Engineer: The target is a Rid family detoxifying hydrolase from bacteria, and the binder is a minibinder of 85 residues.
Target sequence: MKKAIEGKDIPQAVGPYSAAIRVKDMLFTSGQLPINPETNELVKGDIKLVAKQIFKNIENILMKEGFSLDDVVKVTVFSASMSYFNDFNEYYATLFKKPFPARSFFEVSKLPKDAQLEAEVIAIKS
Starting binder sequence: SLEELERLAEEVERRAARVNESGSREDLEELARILRRKGFDKEELPNGDMSLFRQEEDERGKRRVVFLSVKVEDGRPVITSVSYL

Predicted complex (target, then binder):
Amino acid sequence: MKKAIEGKDIPQAVGPYSAAIRVKDMLFTSGQLPINPETNELVKGDIKLVAKQIFKNIENILMKEGFSLDDVVKVTVFSASMSYFNDFNEYYATLFKKPFPARSFFEVSKLPKDAQLEAEVIAIKS
Amino acid sequence: SLEELERLAEEVERRAARVNESGSREDLEELARILRRKGFDKEELPNGDMSLFRQEEDERGKRRVVFLSVKVEDGRPVITSVSYL
Repeated sequence: MKKAIEGKDIPQAVGPYSAAIRVKDMLFTSGQLPINPETNELVKGDIKLVAKQIFKNIENILMKEGFSLDDVVKVTVFSASMSYFNDFNEYYATLFKKPFPARSFFEVSKLPKDAQLEAEVIAIKS
Repeated sequence: SLEELERLAEEVERRAARVNESGSREDLEELARILRRKGFDKEELPNGDMSLFRQEEDERGKRRVVFLSVKVEDGRPVITSVSYL
């Protein structure tokens, strides 16, 4: 029933989890870090570039199952600091058609690899 | 329309410059009210940092955004950027 999503153009899962799971018309991603899948290095510094890498990874995952950002209904963003809010929003405001997905954005004490941001999505194909 | 959004971006830049000259939260809040009436979305943090933006899409699916960013520096609001994206 559930299908794991894999591919060389997305960051490799390096533990007991899948990059994403599809069940019927629903797709759930794991938290995506701003890792460039070609170099396996973490993008750090400029928050807009960090966010861009994260959503590139998410979009690559979605495309493997014929989904797009237009199918995203929920976005959850984990931030190492609330000071990243405006820069994240500036990039994020360009990503989705209206109506926008539901969104949570909140500060956490620490992210894997000392990342500045991490995000996950739920997508539903109609 | 994208043409309307482009004209708004120019207007927002001019108004933002005047707000930054005064540095007053009152002038920022008045600008925010004007932009909300013009269809901008607003998101504000408890410390006073703020985003104001309006997204438009034309008949061909081309999407553009006017995005205004505010940070509080030394207790005063500063419009740190106005972008047409």
Every structure here is a computed model, and each outcome comes from predicted interface scores, not from measured affinity. The first variant carries Ser51→Gln and Phe67→Tyr. How does it compare with the starting design?

Analyst: It ranks far worse, so the starting design remains the parent. There, Ser51 on the binder's second strand hydrogen-bonds to target Asn86, and Phe67 on the third strand lies against target Asn89, Glu90 and Ala93, all on one helix. The model gives no reliable placement for the variant, so its new contacts can't be read. One possible reason is that the longer Gln51 and the added hydroxyl of Tyr67 fit this helix poorly, but the pair doesn't show which swap matters more.

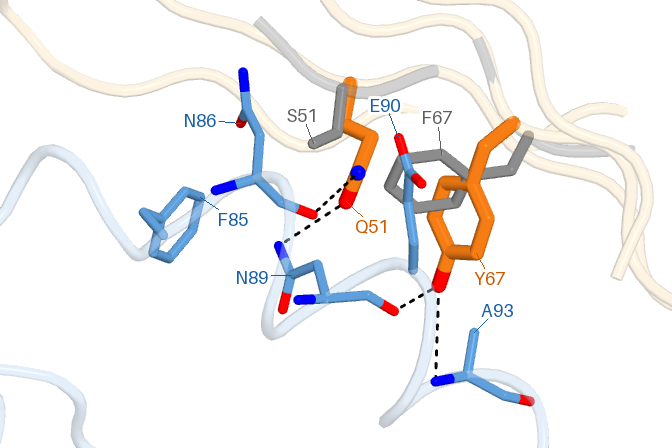
Ser51→Gln and Phe67→Tyr in close-up, with the old side chains gray, the new ones orange and target residues Phe85, Asn86, Asn89, Glu90 and Ala93 blue. Dashes in these pictures mark polar contacts in a single prediction; some don't hold up in repeat predictions, and the text doesn't count them.

Engineer: Next, Ser51→Thr with Ser69→Gly, also made from the starting design.

Analyst: This pair brings a predicted gain, and the variant becomes the new parent. Ser51 and Ser69 both hydrogen-bond to target Asn86 in the old parent. Thr51 gives up that bond but makes one to target Asn89, and it also touches Phe85, Asn86 and Asn89. Gly69 keeps only a marginal contact with Asn86. Elsewhere, binder Asp41 forms a salt bridge with target Lys98 and binder Lys71 settles against Asn86, while Gln55 and Phe67 each lose a contact. The extra methyl of threonine probably helps at Phe85, though the glycine may contribute too.

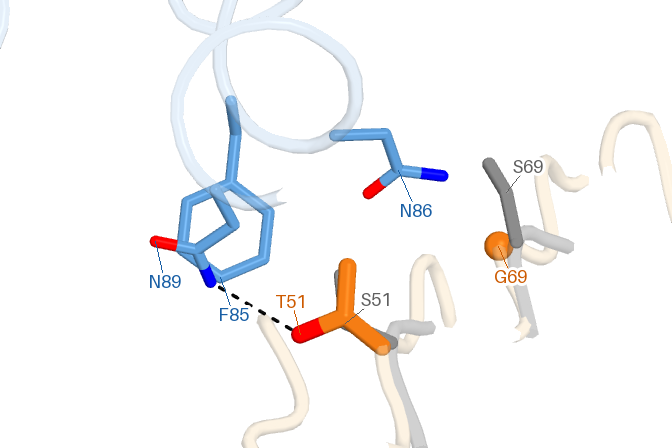
Ser51→Thr and Ser69→Gly, shown with target residues Phe85, Asn86 and Asn89.

Engineer: On the third strand, what do Arg63→Phe and Val65→Gly do together?

Analyst: Predicted affinity falls, and the parent stays. Arg63 hydrogen-bonds to the backbone of target Thr94 and lies along Lys97, despite their like charges. Phe63 loses the bond but touches Thr94, Phe96 and Lys97. Val65 rests on target Ala93 and Thr94, whereas Gly65 has no steady contact with the target. Since glycine has no side chain to cover those two residues, that loss is a likely part of the cost. The share due to Phe63 is unclear.

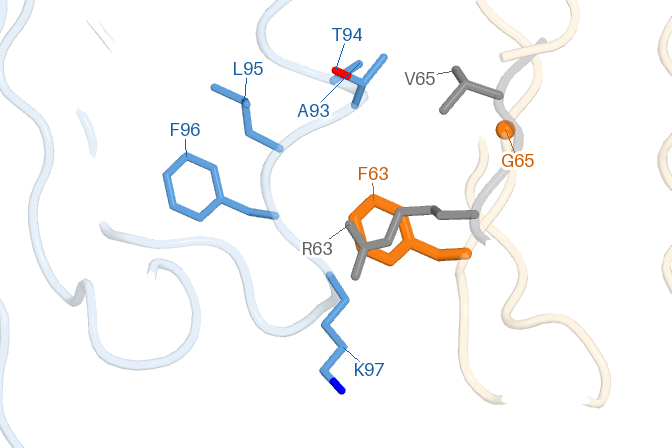
Arg63→Phe and Val65→Gly, shown with target residues Ala93, Thr94, Leu95, Phe96 and Lys97.

Engineer: Now Glu43→Gln on the first strand, together with Phe67→Tyr.

Analyst: The variant is predicted to destabilize the complex by a wide margin, and neither swap is kept. Glu43 touches target Phe85, hydrogen-bonds to Asn89 and forms a salt bridge with Arg103. Gln43 holds on to all three partners, but an ordinary hydrogen bond replaces the salt bridge. Tyr67 still touches Asn89 and Glu90 and adds a hydrogen bond to the backbone of Asn86, while binder Lys71 loses its contacts with Ser83 and Asn86. Losing the negative charge opposite Arg103 probably hurts, but the contacts don't account for so large a drop.

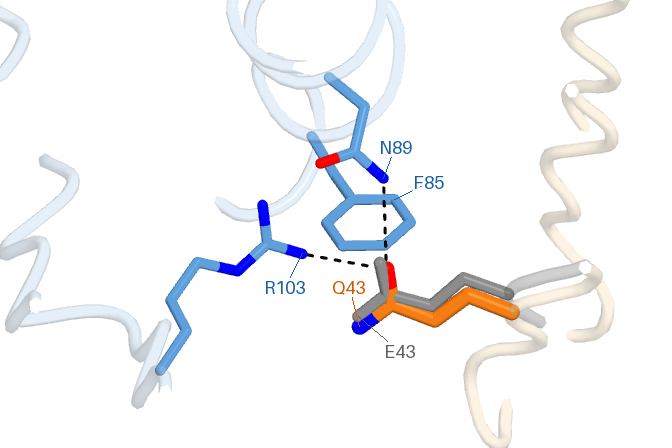
Glu43→Gln, shown with target residues Phe85, Asn89 and Arg103.

Engineer: What about Thr51→Asn with Tyr84→Leu?

Analyst: A large predicted loss, which leaves the parent in place. Asn51 hydrogen-bonds to both target Asn86 and Asn89, one more partner than Thr51 has, yet it no longer touches Phe85. Residue 84, on the fourth strand, has no steady contact with the target as either Tyr or Leu. Asparagine lacks threonine's methyl, which may explain the lost contact with Phe85. Tyr84 could still matter within the binder itself, so the blame can't be assigned.

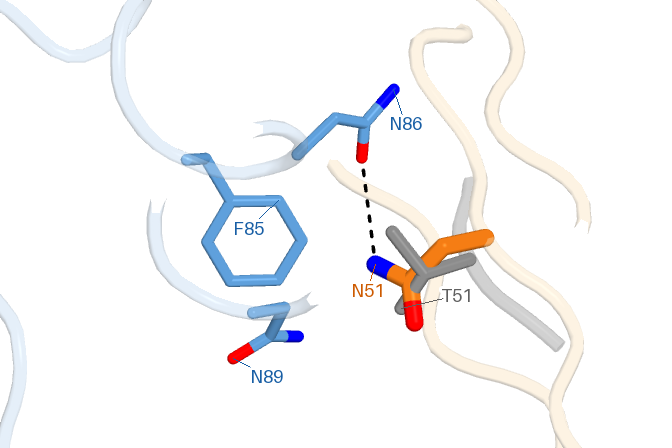
Thr51→Asn, shown with target residues Phe85, Asn86 and Asn89.

Engineer: Then Leu45→Phe on the first strand and Leu85→Asn on the fourth.

Analyst: Binding is predicted to be strongly impaired, and the parent is unchanged. Phe45 touches target Met82 and Phe85, just as Leu45 does. Leu85 lies against target Glu90 and Thr94, but Asn85 has no steady contact there. The likely reason is that a polar side chain is a poor replacement for leucine's greasy surface, although the larger ring at position 45 could also add to the cost.

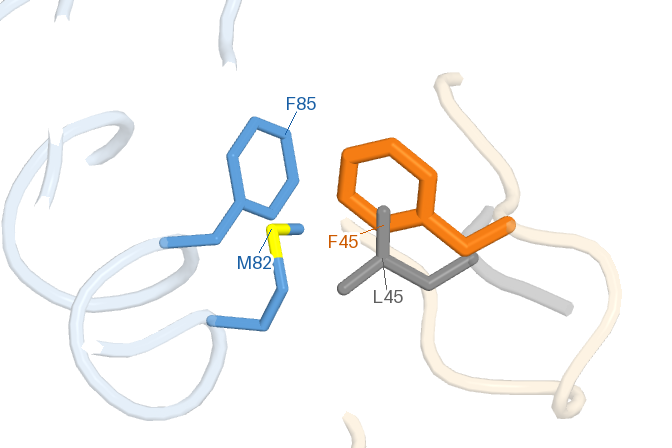
Leu45→Phe, shown with target residues Met82 and Phe85.

Engineer: Glu43→Lys comes next, paired with Leu45→Val.

Analyst: The variant ranks far worse and isn't carried forward. In the parent, Glu43 pairs with target Arg103 and Asn89, and Leu45 covers Met82 and Phe85. No trustworthy pose comes out for the variant, so what replaces those contacts is unknown. Lysine would bring a positive charge towards the positive Arg103, and that repulsion is a reasonable suspect. The shorter Val45 is a second one.

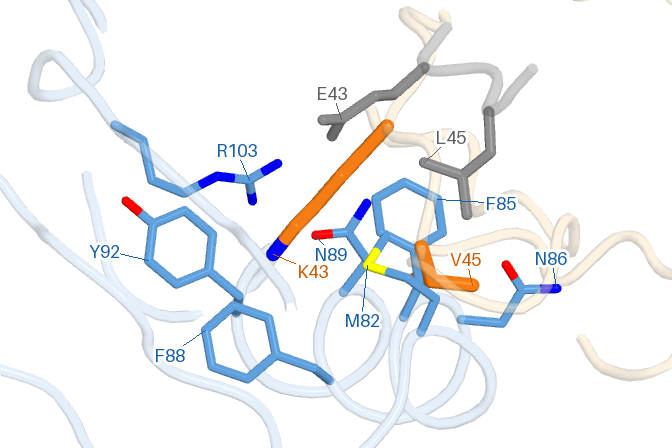
Glu43→Lys and Leu45→Val, with the variant laid onto the parent's pose, near target residues Met82, Phe85, Asn86, Phe88, Asn89, Tyr92 and Arg103.

Engineer: How does Glu43→Gln fare when it comes with Leu45→Met?

Analyst: Predicted affinity falls here too, though less steeply than in the variant pairing the same glutamine with Tyr67. The parent holds. Gln43 again keeps target Phe85, Asn89 and Arg103 but without a salt bridge, and Met45 still reaches Met82 and Phe85. Farther off, binder Asp41 loses its salt bridge with Lys98, and Arg63 loses its bond to the backbone of Thr94. The missing charge at position 43 is again a plausible cause, with methionine's share unknown.

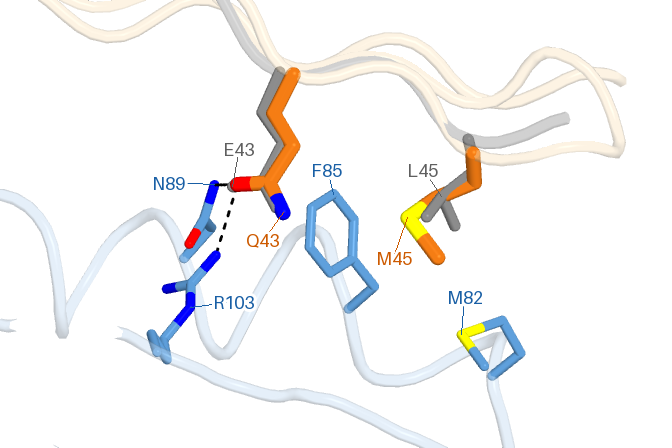
Glu43→Gln and Leu45→Met, shown with target residues Met82, Phe85, Asn89 and Arg103.

Engineer: Met50→Thr and Ser83→Thr?

Analyst: That is a large predicted loss, and the parent carries on. Met50, on the second strand, has only a marginal contact with target Asn86, while Ser83, on the fourth, hydrogen-bonds to target Glu90. The model can't place the variant with any confidence. Thr83 keeps a hydroxyl but is bulkier, which may be a problem beside Glu90. Beyond that, the contacts offer no explanation.

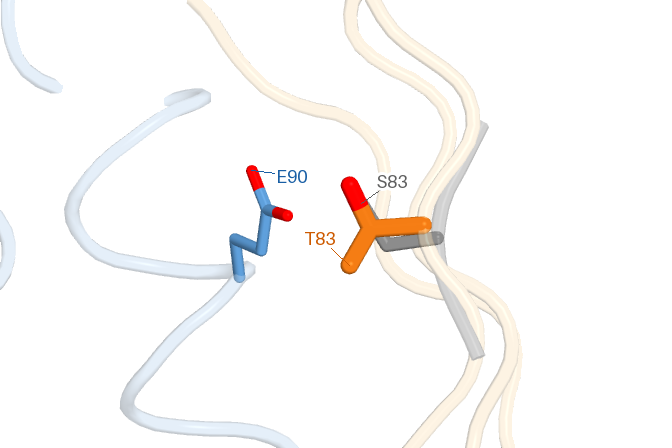
Ser83→Thr, with the variant laid onto the parent's pose, near target residue Glu90.

Engineer: Asp41→Ser on the first strand, with Val70→Ala on the third.

Analyst: This variant ranks better and becomes the parent. On its face, Asp41→Ser is a sacrifice, because the salt bridge with target Lys98 disappears and Ser41 has no steady contact with the target. Residue 70 hydrogen-bonds to Asn86 through its own backbone, and Ala70 preserves that. Other positions gain: the backbones of binder Met50 and Gln55 now bond to target Asn86 and Lys98, and Gln55 also touches Phe100. The smaller alanine may let the strands settle closer, but the contacts don't show which swap is responsible.

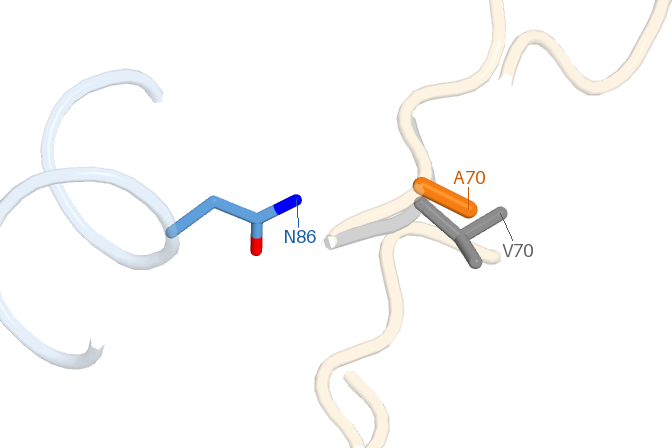
Val70→Ala, shown with target residue Asn86.

Engineer: From that new parent, Glu57→Gln and Phe67→Ala.

Analyst: The complex is predicted to be much less stable, so both swaps are dropped. Residue 57 grazes target Lys97 equally lightly as Glu or Gln. Phe67 lies against target Asn89 and Glu90, but Ala67 reaches only Glu90. Nearby, Arg63 loses its bond to the backbone of Thr94, and Lys71 loses its contact with Asn86. The small alanine probably leaves the helix poorly covered, though the charge removed at position 57 can't be ruled out.

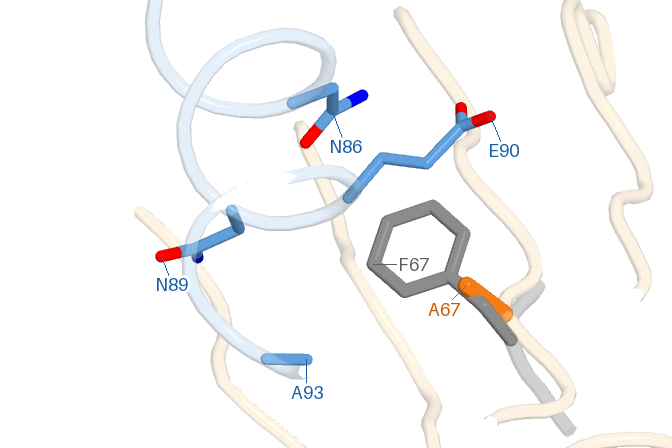
Phe67→Ala, shown with target residues Asn86, Asn89, Glu90 and Ala93.

Engineer: What happens with Ala70→Asn and Leu85→Asn?

Analyst: Predicted affinity falls sharply, and the parent remains. Ala70 makes its backbone hydrogen bond to target Asn86, and Leu85 lies against Glu90 and Thr94. The variant has no dependable pose, so the fate of either contact is uncertain. As in the earlier variant with Asn85, swapping a greasy side chain for a polar one is a likely handicap, but Asn70 may contribute as well.

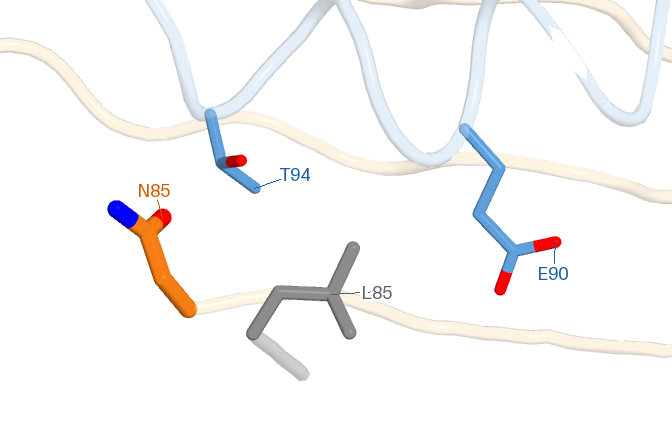
Leu85→Asn, with the variant laid onto the parent's pose, near target residues Glu90 and Thr94.

Engineer: Glu43→Ser with Phe67→Thr?

Analyst: Far worse in the predicted ranking, so the parent is kept. Two well-connected residues change at once: Glu43, with its salt bridge to target Arg103, and Phe67, which covers Asn89 and Glu90. The model settles on no clear position for the variant. Serine has no charge to offer Arg103 and threonine has no aromatic ring, so either swap could plausibly be costly.

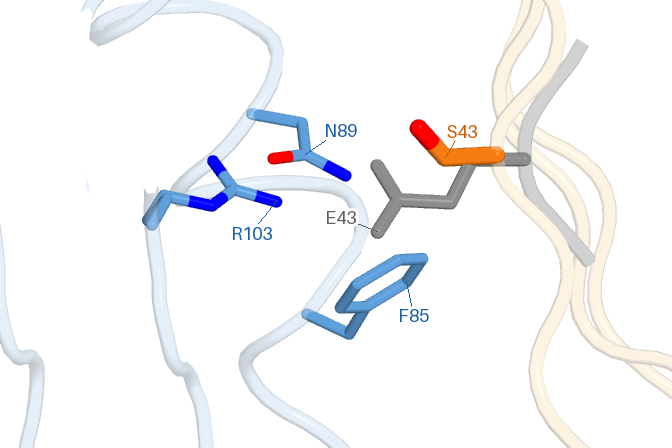
Glu43→Ser, shown with target residues Phe85, Asn89 and Arg103.

Engineer: Phe67→Ile keeps a greasy side chain. What does it do alongside Ser83→Trp?

Analyst: It is predicted to impair binding severely, and the parent is retained. Phe67 touches target Asn89 and Glu90, and Ser83 hydrogen-bonds to Glu90. Again the variant's pose is too uncertain to read. Isoleucine is greasy but not aromatic, and tryptophan is far larger than serine. The bulk of Trp83 is a likely obstacle, so this pair can't tell us how Ile67 would do alone.

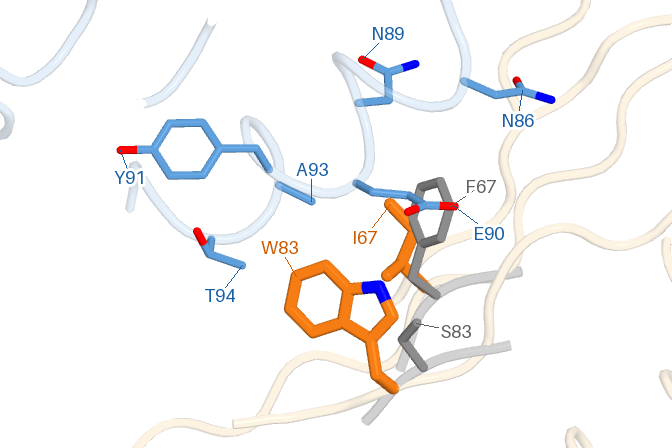
Phe67→Ile and Ser83→Trp, shown with target residues Asn86, Asn89, Glu90, Tyr91, Ala93 and Thr94.

Engineer: Leu45→Phe returns, now with Ser81→Asp on the fourth strand.

Analyst: Another large predicted loss, and the parent doesn't change. Phe45 keeps target Met82 and Phe85 and even adds Phe105. Ser81 hydrogen-bonds to target Glu90, whereas Asp81 puts a negative charge close to that negative residue. Repulsion there is the likeliest reason, but Phe45 has now been in two poorly ranked pairs and isn't cleared.

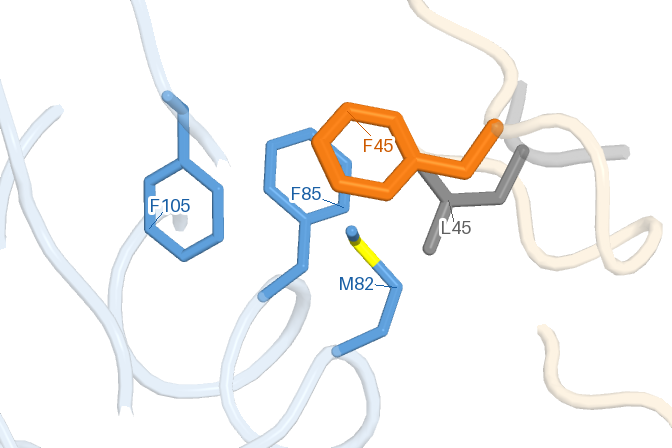
Leu45→Phe, shown with target residues Met82, Phe85 and Phe105.

Engineer: And Thr51→Tyr with Ser81→His?

Analyst: The variant ranks far worse, leaving the parent as it was. Tyr51 still touches target Phe85 and Asn89 but loses Asn86 and the hydrogen bond to Asn89. His81 gives up the bond to Glu90, though it touches Asn86 and Glu90 and bonds to Asp87. Binder Glu43 also loses its hydrogen bond to Asn89. Tyrosine is probably too large for the place threonine fills, but the histidine may share the blame.

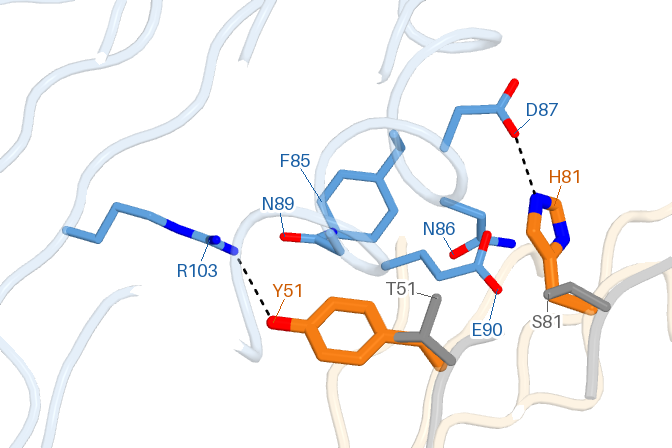
Thr51→Tyr and Ser81→His, shown with target residues Phe85, Asn86, Asp87, Asn89, Glu90 and Arg103.

Engineer: Ser83→Asp and Leu85→Ala, both on the fourth strand?

Analyst: Predicted affinity drops heavily, and the parent stands. Ser83's hydrogen bond to target Glu90 gives way to two negative charges close together. Ala85 has only a faint contact with Thr94, where Leu85 covers both Glu90 and Thr94. Charge repulsion and lost greasy surface both probably count, and the pair doesn't separate them.

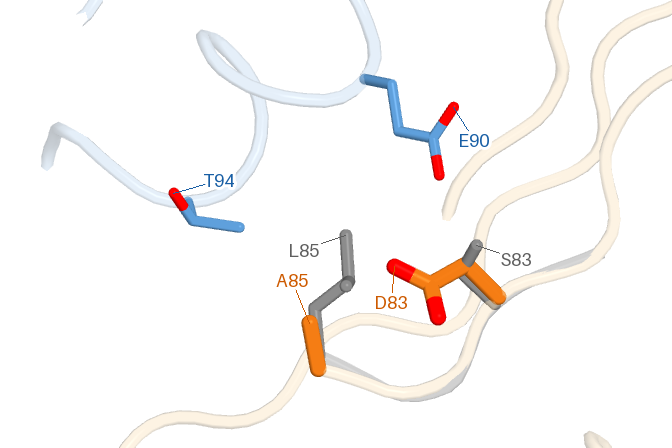
Ser83→Asp and Leu85→Ala, shown with target residues Glu90 and Thr94.

Engineer: Which design is on top at the end, and how far is it from the start?

Analyst: The parent formed by Asp41→Ser and Val70→Ala, which also carries Ser51→Thr and Ser69→Gly. It ranks far better than the starting design, and its interface is modelled with confidence. Whether it really binds is unknown.
Final binder sequence: SLEELERLAEEVERRAARVNESGSREDLEELARILRRKGFSKEELPNGDMTLFRQEEDERGKRRVVFLGAKVEDGRPVITSVSYL

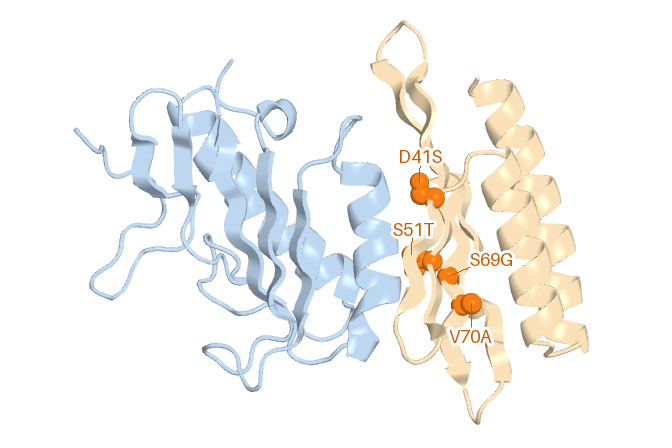
The whole final complex, with the target pale blue, the binder pale orange and the side chains that differ from the start as orange spheres.

Engineer: So what does this target want from a binder?

Analyst: The predictions favor a sheet that covers the target's helix from Met82 to Leu95 and reaches the neighbouring loop and Arg103. Nearly every lesson comes from paired swaps, so each is a lean, not a proof.

At position 43, they favor a negative side chain facing Arg103; Gln, Lys and Ser all appear in losing pairs. At 45, leucine over Met82 and Phe85 is preferred to Phe, Val or Met. At 51, threonine suits the patch of Phe85, Asn86 and Asn89, while Gln, Asn and Tyr do poorly. At 67, keep phenylalanine against Asn89 and Glu90: Tyr, Ala, Thr and Ile all come with large losses.

Around Glu90, small uncharged serines at 81 and 83 look best, and an added negative charge is the thing to avoid. Leucine at 85 should stay greasy and full-sized, since Asn and Ala both coincide with heavy losses. Arg63 and Val65 are worth keeping together, as their one joint replacement ranks worse. Small residues are accepted at 69 and 70, where Gly and Ala sit in the improved variants.

Phe53 and Gln55, which reach Ala93 and the loop as far as Phe100, are never swapped, so their importance is only inferred from their contacts. And a contact gained isn't a gain in itself: Asn51 and Phe45 both pick up partners in variants that rank far worse, while losing Asp41's salt bridge accompanies an improvement.